Swapping side chains on a minibinder against a Brevundimonas MmcQ/YjbR protein

The target is an MmcQ/YjbR family DNA-binding protein from Brevundimonas, or possibly one domain of it. The site spans several strands, the loops around them and part of a helix, and it mixes aromatic, aliphatic and charged side chains.

Target: MTIEDVERYCLSLKAAVAERPFGPSLLVFKVGGKIFALLNEAEANVSFKASDIANELLREQGRARRAPYLPRGGWLNVEHLDAWHQDELNELIHWSYQRVTASLTRQARKDLGL

Starting binder, 73 residues: MDKKLKKILDKVKKEFPDVDIDLTYHPEPGIVVLWLGDDDFFMIKTKKNKKGDYDPDLLKKAKKLTKEYLKNQ

Predicted starting complex, target first:
């Protein structure tokens, strides 16, 4: 995958928005005001919330590390985006998005058409 | 955690004693991460000056975000 592929996929998710609140290199993807992915465009890595199973598997395989700045909540960071198949990485990002949307209030989901 | 960030954290915890709260500072890219409970966080753009003081609005932003978080639970 490329940086552009990650951005395109994240923005394809319903009600997703992108912001650069911390400078030009870090793109923050939100739904309902909550972050579901962070893309570091300068270093070509992406962070997202992952299941306990994905955390265990990918970290033991050396395919992911704990996300920088986010030592809690099961956040992973993947480097070497070009080594990732789109379907696999998109599925991991989608899980993060689903987890985050599930944590919104019923009214917030309704307002966003979720 | 430095003593100045701990002081800010203690003030937030005092106002919101029923939620698990933590703060972590990351000088690159210049953020504080506000942790709420096990799963939630917010990022606050902030800097530390040469004396180690955080932006004066950090406490206000942390309290505002915590209040909004609790309203939406």
């Amino acid at each position: 995958m490329t940086i552009e592929d990650v951005e395109r996929y994240c923005l394809s998710l319903k009600a997703a928005v992108a912001e650069r609140p911390f400078g030009p290199s870090l793109l923050v993807f939100k739904v309902g005001g909550k972050i579901f992915a962070l893309l570091n465009e300068a270093e070509a890595n992406v962070s997202f919330k992952a299941s306990d199973i994905a955390n265990e598997l990918l970290r033991e395989q050396g395919r992911a590390r704990r996300a920088p700045y986010l030592p809690r909540g099961g956040w992973l960071n993947v480097e070497h985006l070009d080594a990732w198949h789109q379907d696999e990485l998109n599925e991991l990002i989608h899980w993060s998005y689903q987890r985050v949307t599930a944590s919104l209030t019923r009214q917030a989901r309704k307002d966003l058409g979720l | 955690m430095d003593k100045k960030l701990k002081k800010i954290l203690d003030k937030v915890k005092k106002e919101f004693p029923d939620v698990d709260i933590d703060l972590t500072y990351h000088p690159e890219p210049g953020i504080v991460v506000l942790w709420l409970g096990d799963d939630d966080f917010f990022m606050i753009k902030t800097k530390k000056n040469k004396k180690g003081d955080y932006d004066p609005d950090l406490l206000k932003k942390a309290k505002k975000l915590t209040k909004e978080y609790l309203k939406n639970q």

Every structure and outcome here is a prediction, with no affinity measurement behind it. A script picks the swaps, and each mutant is built on and compared with the best design so far, called the template. Swaps always refer to the binder.

1. I31L, in the binder's second strand, leaves predicted binding about the same. Isoleucine packs against target F22 and Y69, while leucine keeps only F22. Binder M43 picks up Y69, perhaps compensating, and binder D22 loses its salt bridge to target R72. The starting design remains the template.

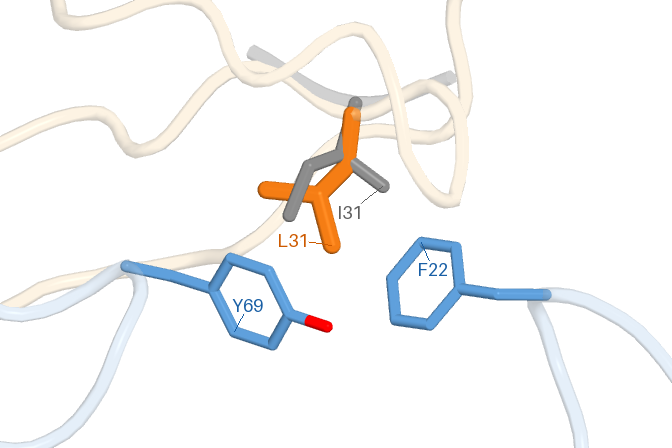
I31L beside target F22 and Y69, with the old side chain in gray, the new one in orange and target residues in blue. The close-ups each come from a single predicted structure, whose polar contacts are dashed; the text goes by what most predictions agree on, which may be fewer bonds.

2. With E28L, D40Q and F42I together, the modelled interaction gets weaker. In the template, loop residue E28 makes a backbone hydrogen bond to target Y69, and in the third strand D40 pairs with target K34 while F42 grazes target G33. The mutant cannot be placed reliably on the target. Losing the charge pair may matter, but no single swap can be blamed.

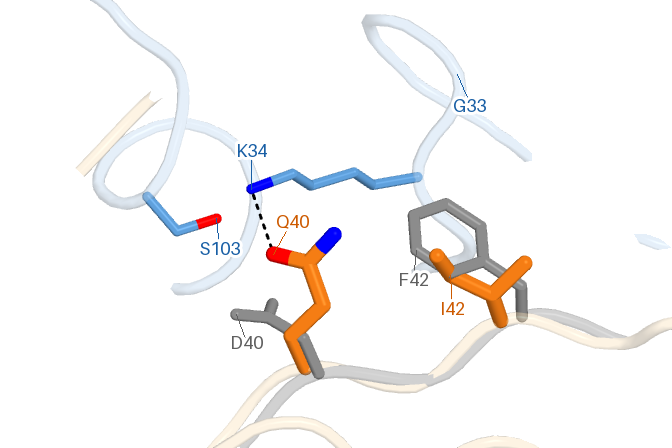
D40Q and F42I with target G33, K34 and S103.

3. D38N makes no real difference to computed binding. This loop aspartate only brushes target R72, and asparagine finds no lasting partner. The charge seems to do little in this template, which stays as it is.

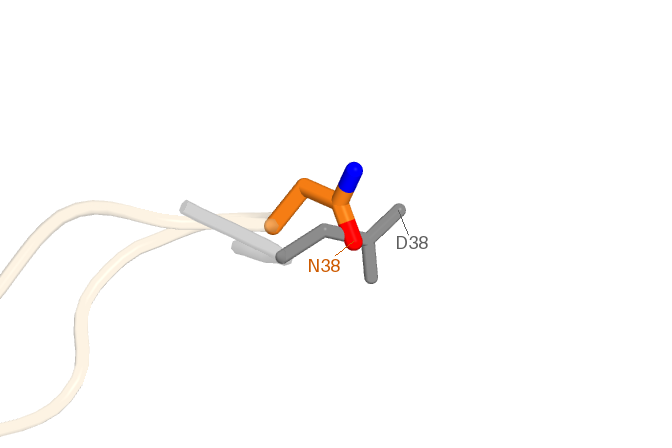
D38N, with no target residue near enough to draw.

4. After W35Y, in the second strand, predicted binding is essentially unchanged. Tryptophan lies against target L70, P71 and R72. The smaller tyrosine ring gives up L70 but holds the others, which appears to be enough here. The swap is not kept.

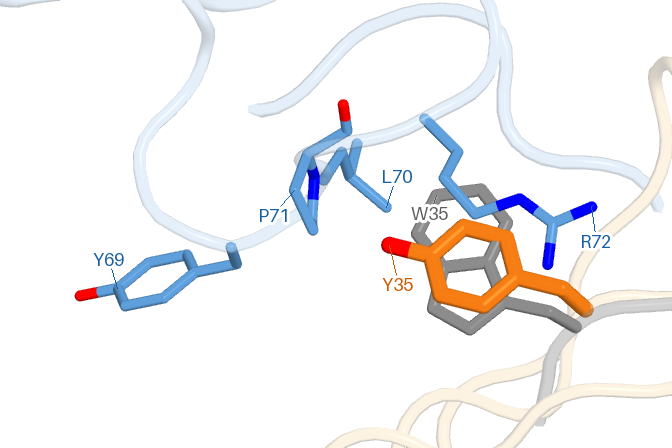
W35Y with target Y69, L70, P71 and R72.

5. I31M is expected to help. Methionine packs on target F22 and Y69 just as isoleucine does, so the contacts alone do not explain the gain. Its longer, flexible chain may settle against the aromatic rings better than branched isoleucine or leucine. This mutant becomes the template.

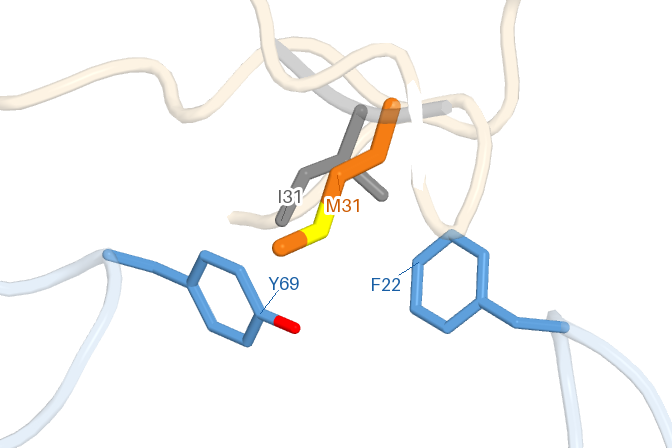
I31M beside target F22 and Y69.

6. Computed binding goes down with H26K, in the first strand. Lysine still rests on target Y69, as histidine does, but binder P29 and M31 both lose touch with that ring. Thinner packing around the tyrosine is a possible cause, and the template keeps histidine.

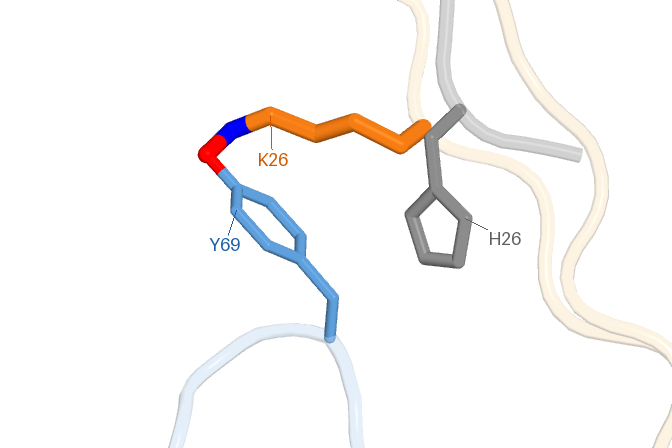
H26K next to target Y69.

7. F41R, F42M and N72W together make predicted binding much weaker. Third-strand F41 normally sits on target I35, L70 and W75, while binder F42 and the second helix's N72 only skim target G33 and T105, respectively. No dependable bound arrangement emerges for the mutant. A charged arginine on that hydrophobic patch is the natural suspect, though the swaps are not separated.

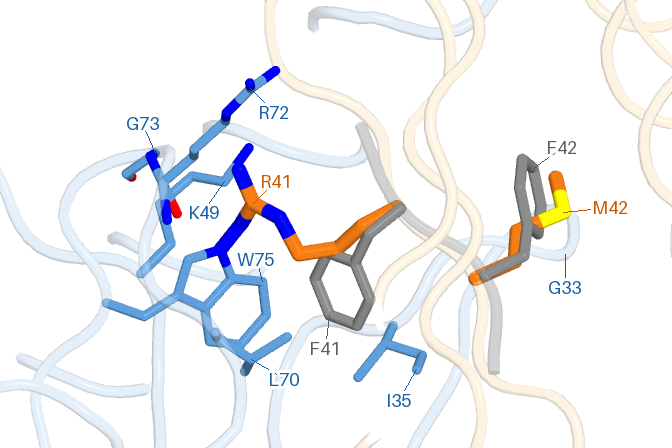
F41R and F42M with target G33, I35, K49, L70, R72, G73 and W75.

8. F41M alone is expected to hurt. Methionine reaches the same target I35, L70 and W75 as phenylalanine. The binder even gains hydrogen bonds from H26 to the backbone of target Y69 and from the D39 backbone to target K49, and its V33 packs on target L70. These contacts do not account for the decline, and the swap is set aside.

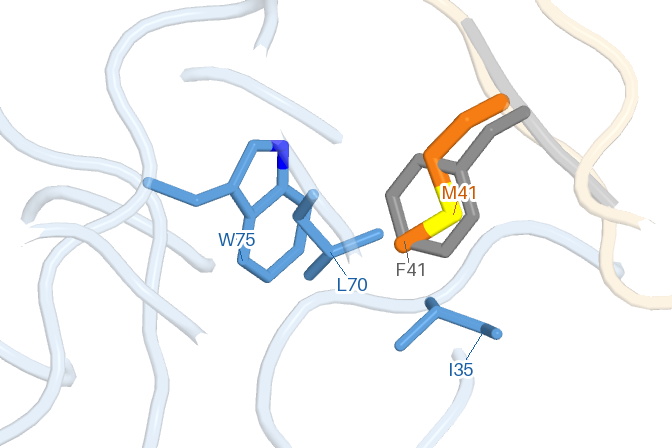
F41M against target I35, L70 and W75.

9. When D20N, H26K and F41M are combined, the modelled interaction gets stronger. Loop residue 20 gives up its salt bridge to target R72, K26 now touches target L70 as well as Y69, and M41 keeps the phenylalanine's partners. Binder D22, T24 and P27 gain packing on target R72, P71 and Y69, respectively. Meanwhile binder P29 and M31 leave Y69, and binder D39 loses its bridge to target K49.

H26K and F41M each lower computed binding alone, and D20N is never tested alone, so the credit goes to the combination. It may seat the first strand more closely along the target's loop, making up for the Y69 packing also lost in mutant 6. All three swaps enter the template.

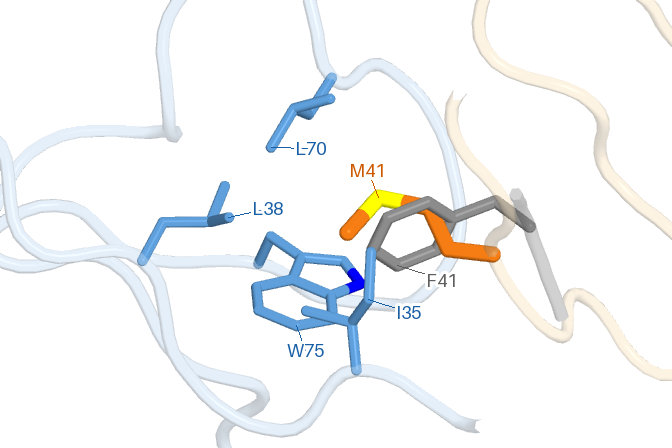
F41M with target I35, L38, L70 and W75.

10. T24I, in the first strand, weakens predicted binding. Threonine packs on target P71, and isoleucine adds Y69. Other contacts appear too, including a salt bridge from binder D39 to target K49. However, binder K26 loses target L70, binder P29 loses target L26, and binder D38 loses the salt bridge it now makes to target R99. The bulkier side chain may nudge the binder out of position, so threonine stays.

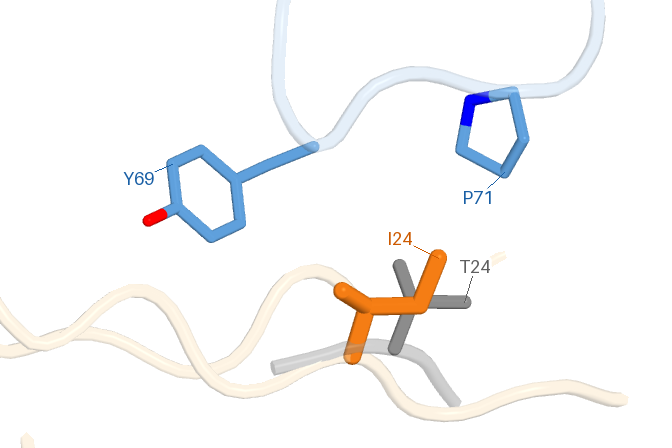
T24I beside target Y69 and P71.

11. With D38P, computed binding goes down. The aspartate's bridge to target R99 is replaced by a glancing proline contact with target R72, and neighboring binder D39 turns from R72 to target K49 and R99. Unlike in mutant 3, position 38 has a charge pair to lose, and proline may also distort the loop. The template is unchanged.

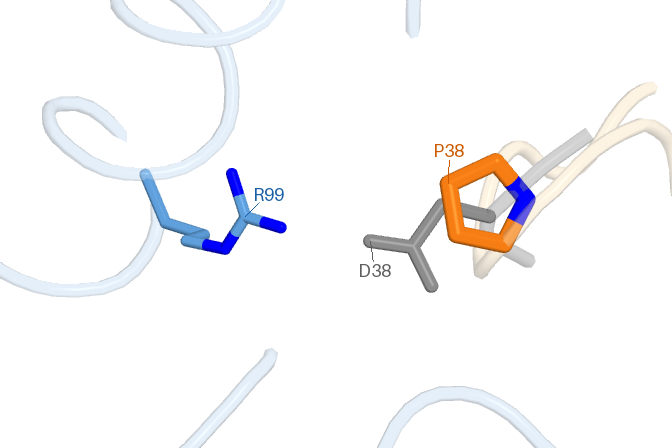
D38P near target R99.

12. D40M is expected to hurt badly. Aspartate both packs against target K34 and forms a salt bridge with it, whereas the methionine mutant has no trustworthy docked position. This single swap suggests that the negative charge helps anchor the binder, and it fits the result of mutant 2. D40 stays.

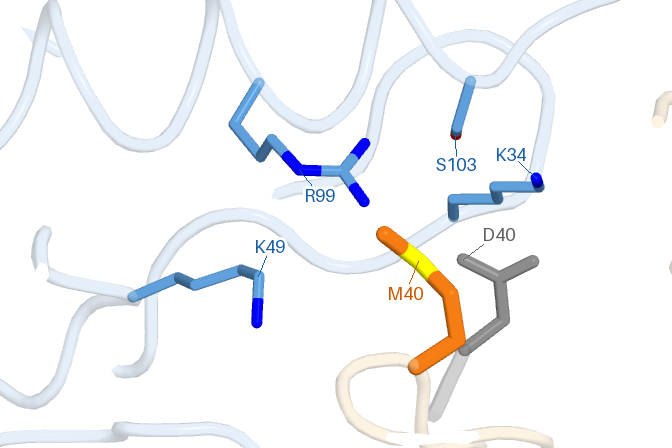
D40M with target K34, K49, R99 and S103.

13. Predicted binding is stronger with G30S. Glycine and serine alike make only marginal contact with target F22. Elsewhere, binder W35 gains target P71 and binder K26 loses target L70, which offers no clear explanation. Serine may restrain the loop leading into the second strand. This mutant is the new template.

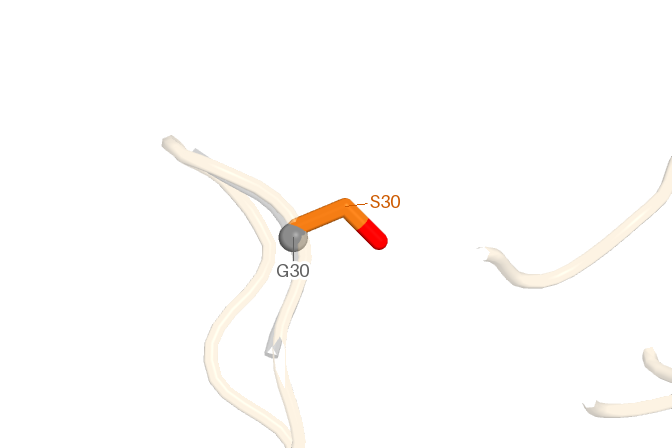
G30S, with no target residue close enough to show.

14. The modelled interaction gets far weaker with D39H. This loop aspartate packs on target R72 and G73 and forms a salt bridge with R72. Histidine keeps G73 and makes a backbone hydrogen bond to target K49, but it loses R72, and binder D38 loses target R99. A mostly neutral ring seems a poor substitute for an acid among these basic residues, and it is not adopted.

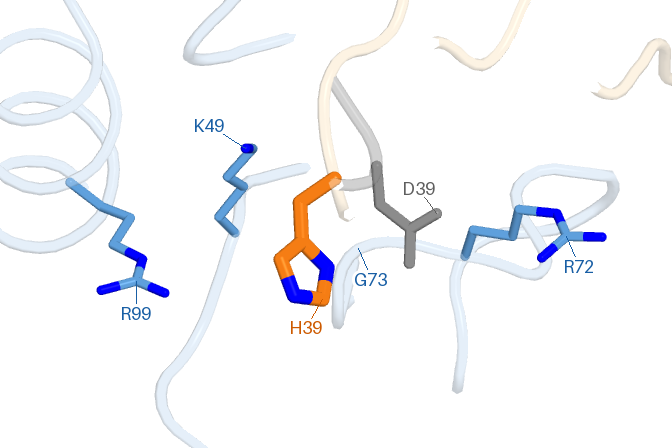
D39H among target K49, R72, G73 and R99.

15. Computed binding drops sharply with D40W. Tryptophan spreads over target K34, K49, V100 and S103 but cannot make the aspartate's salt bridge to K34. Binder D38 also loses target R99, and binder D39 moves from target R72 to K49 and R99. As with methionine, a larger hydrophobic side chain apparently cannot replace the charge, so the template stands.

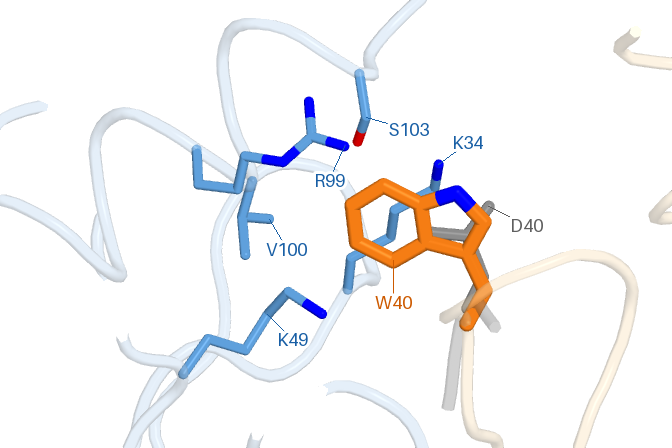
D40W with target K34, K49, R99, V100 and S103.

16. W35Y, on the current template, makes predicted binding much weaker. Tryptophan now reaches target W75 as well as L70, P71 and R72, and tyrosine misses W75. Binder D39 again trades target R72 for R99, and binder D38 loses its bridge. The same swap is neutral in mutant 4, where W35 has no W75 contact to lose, so the larger ring may matter only once the interface has shifted. Tryptophan stays.

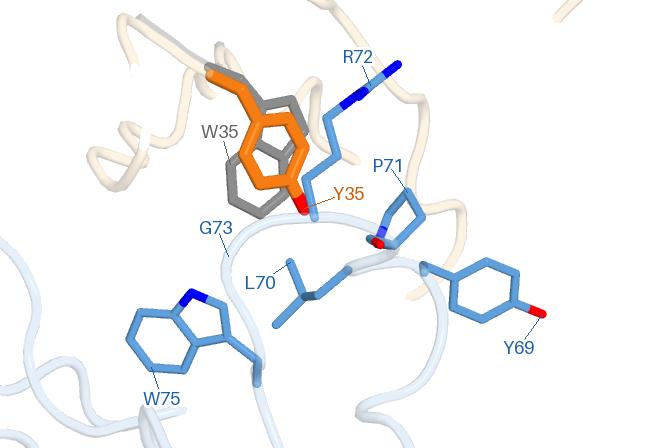
W35Y with target Y69, L70, P71, R72, G73 and W75.

The best design is mutant 13, carrying D20N, H26K, G30S, I31M and F41M. Its predicted binding is far stronger than the starting design's, and its interface is modelled with confidence.

Final binder: MDKKLKKILDKVKKEFPDVNIDLTYKPEPSMVVLWLGDDDMFMIKTKKNKKGDYDPDLLKKAKKLTKEYLKNQ

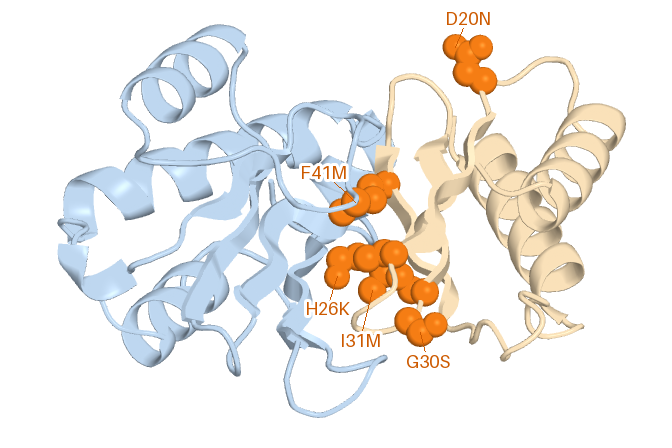
The final complex, with the target in pale blue, the binder in pale orange and side chains that differ from the start as orange spheres.

For this target, the predictions favor a hydrophobic strand surface edged with acids. Binder W35 supplies a large aromatic ring for target L70, P71, R72 and W75. Methionines at binder positions 31, 41 and 43 together cover target F22, I35, L38, L70 and W75. Binder T24, K26 and P27 follow target P71 and Y69, with serine preferred to glycine at binder position 30. K26 and M41 are favored only in the combination that includes N20.

At the edge, the predictions favor aspartates at binder positions 38, 39 and 40, facing target R99, R72 and K34, respectively, and binder D22 also pairs with R72. They argue against replacing D39 or D40 with uncharged side chains and, in the final setting, against proline at 38, isoleucine at 24 or a smaller ring at 35. Extra packing is not expected to help when it comes at the cost of those salt bridges.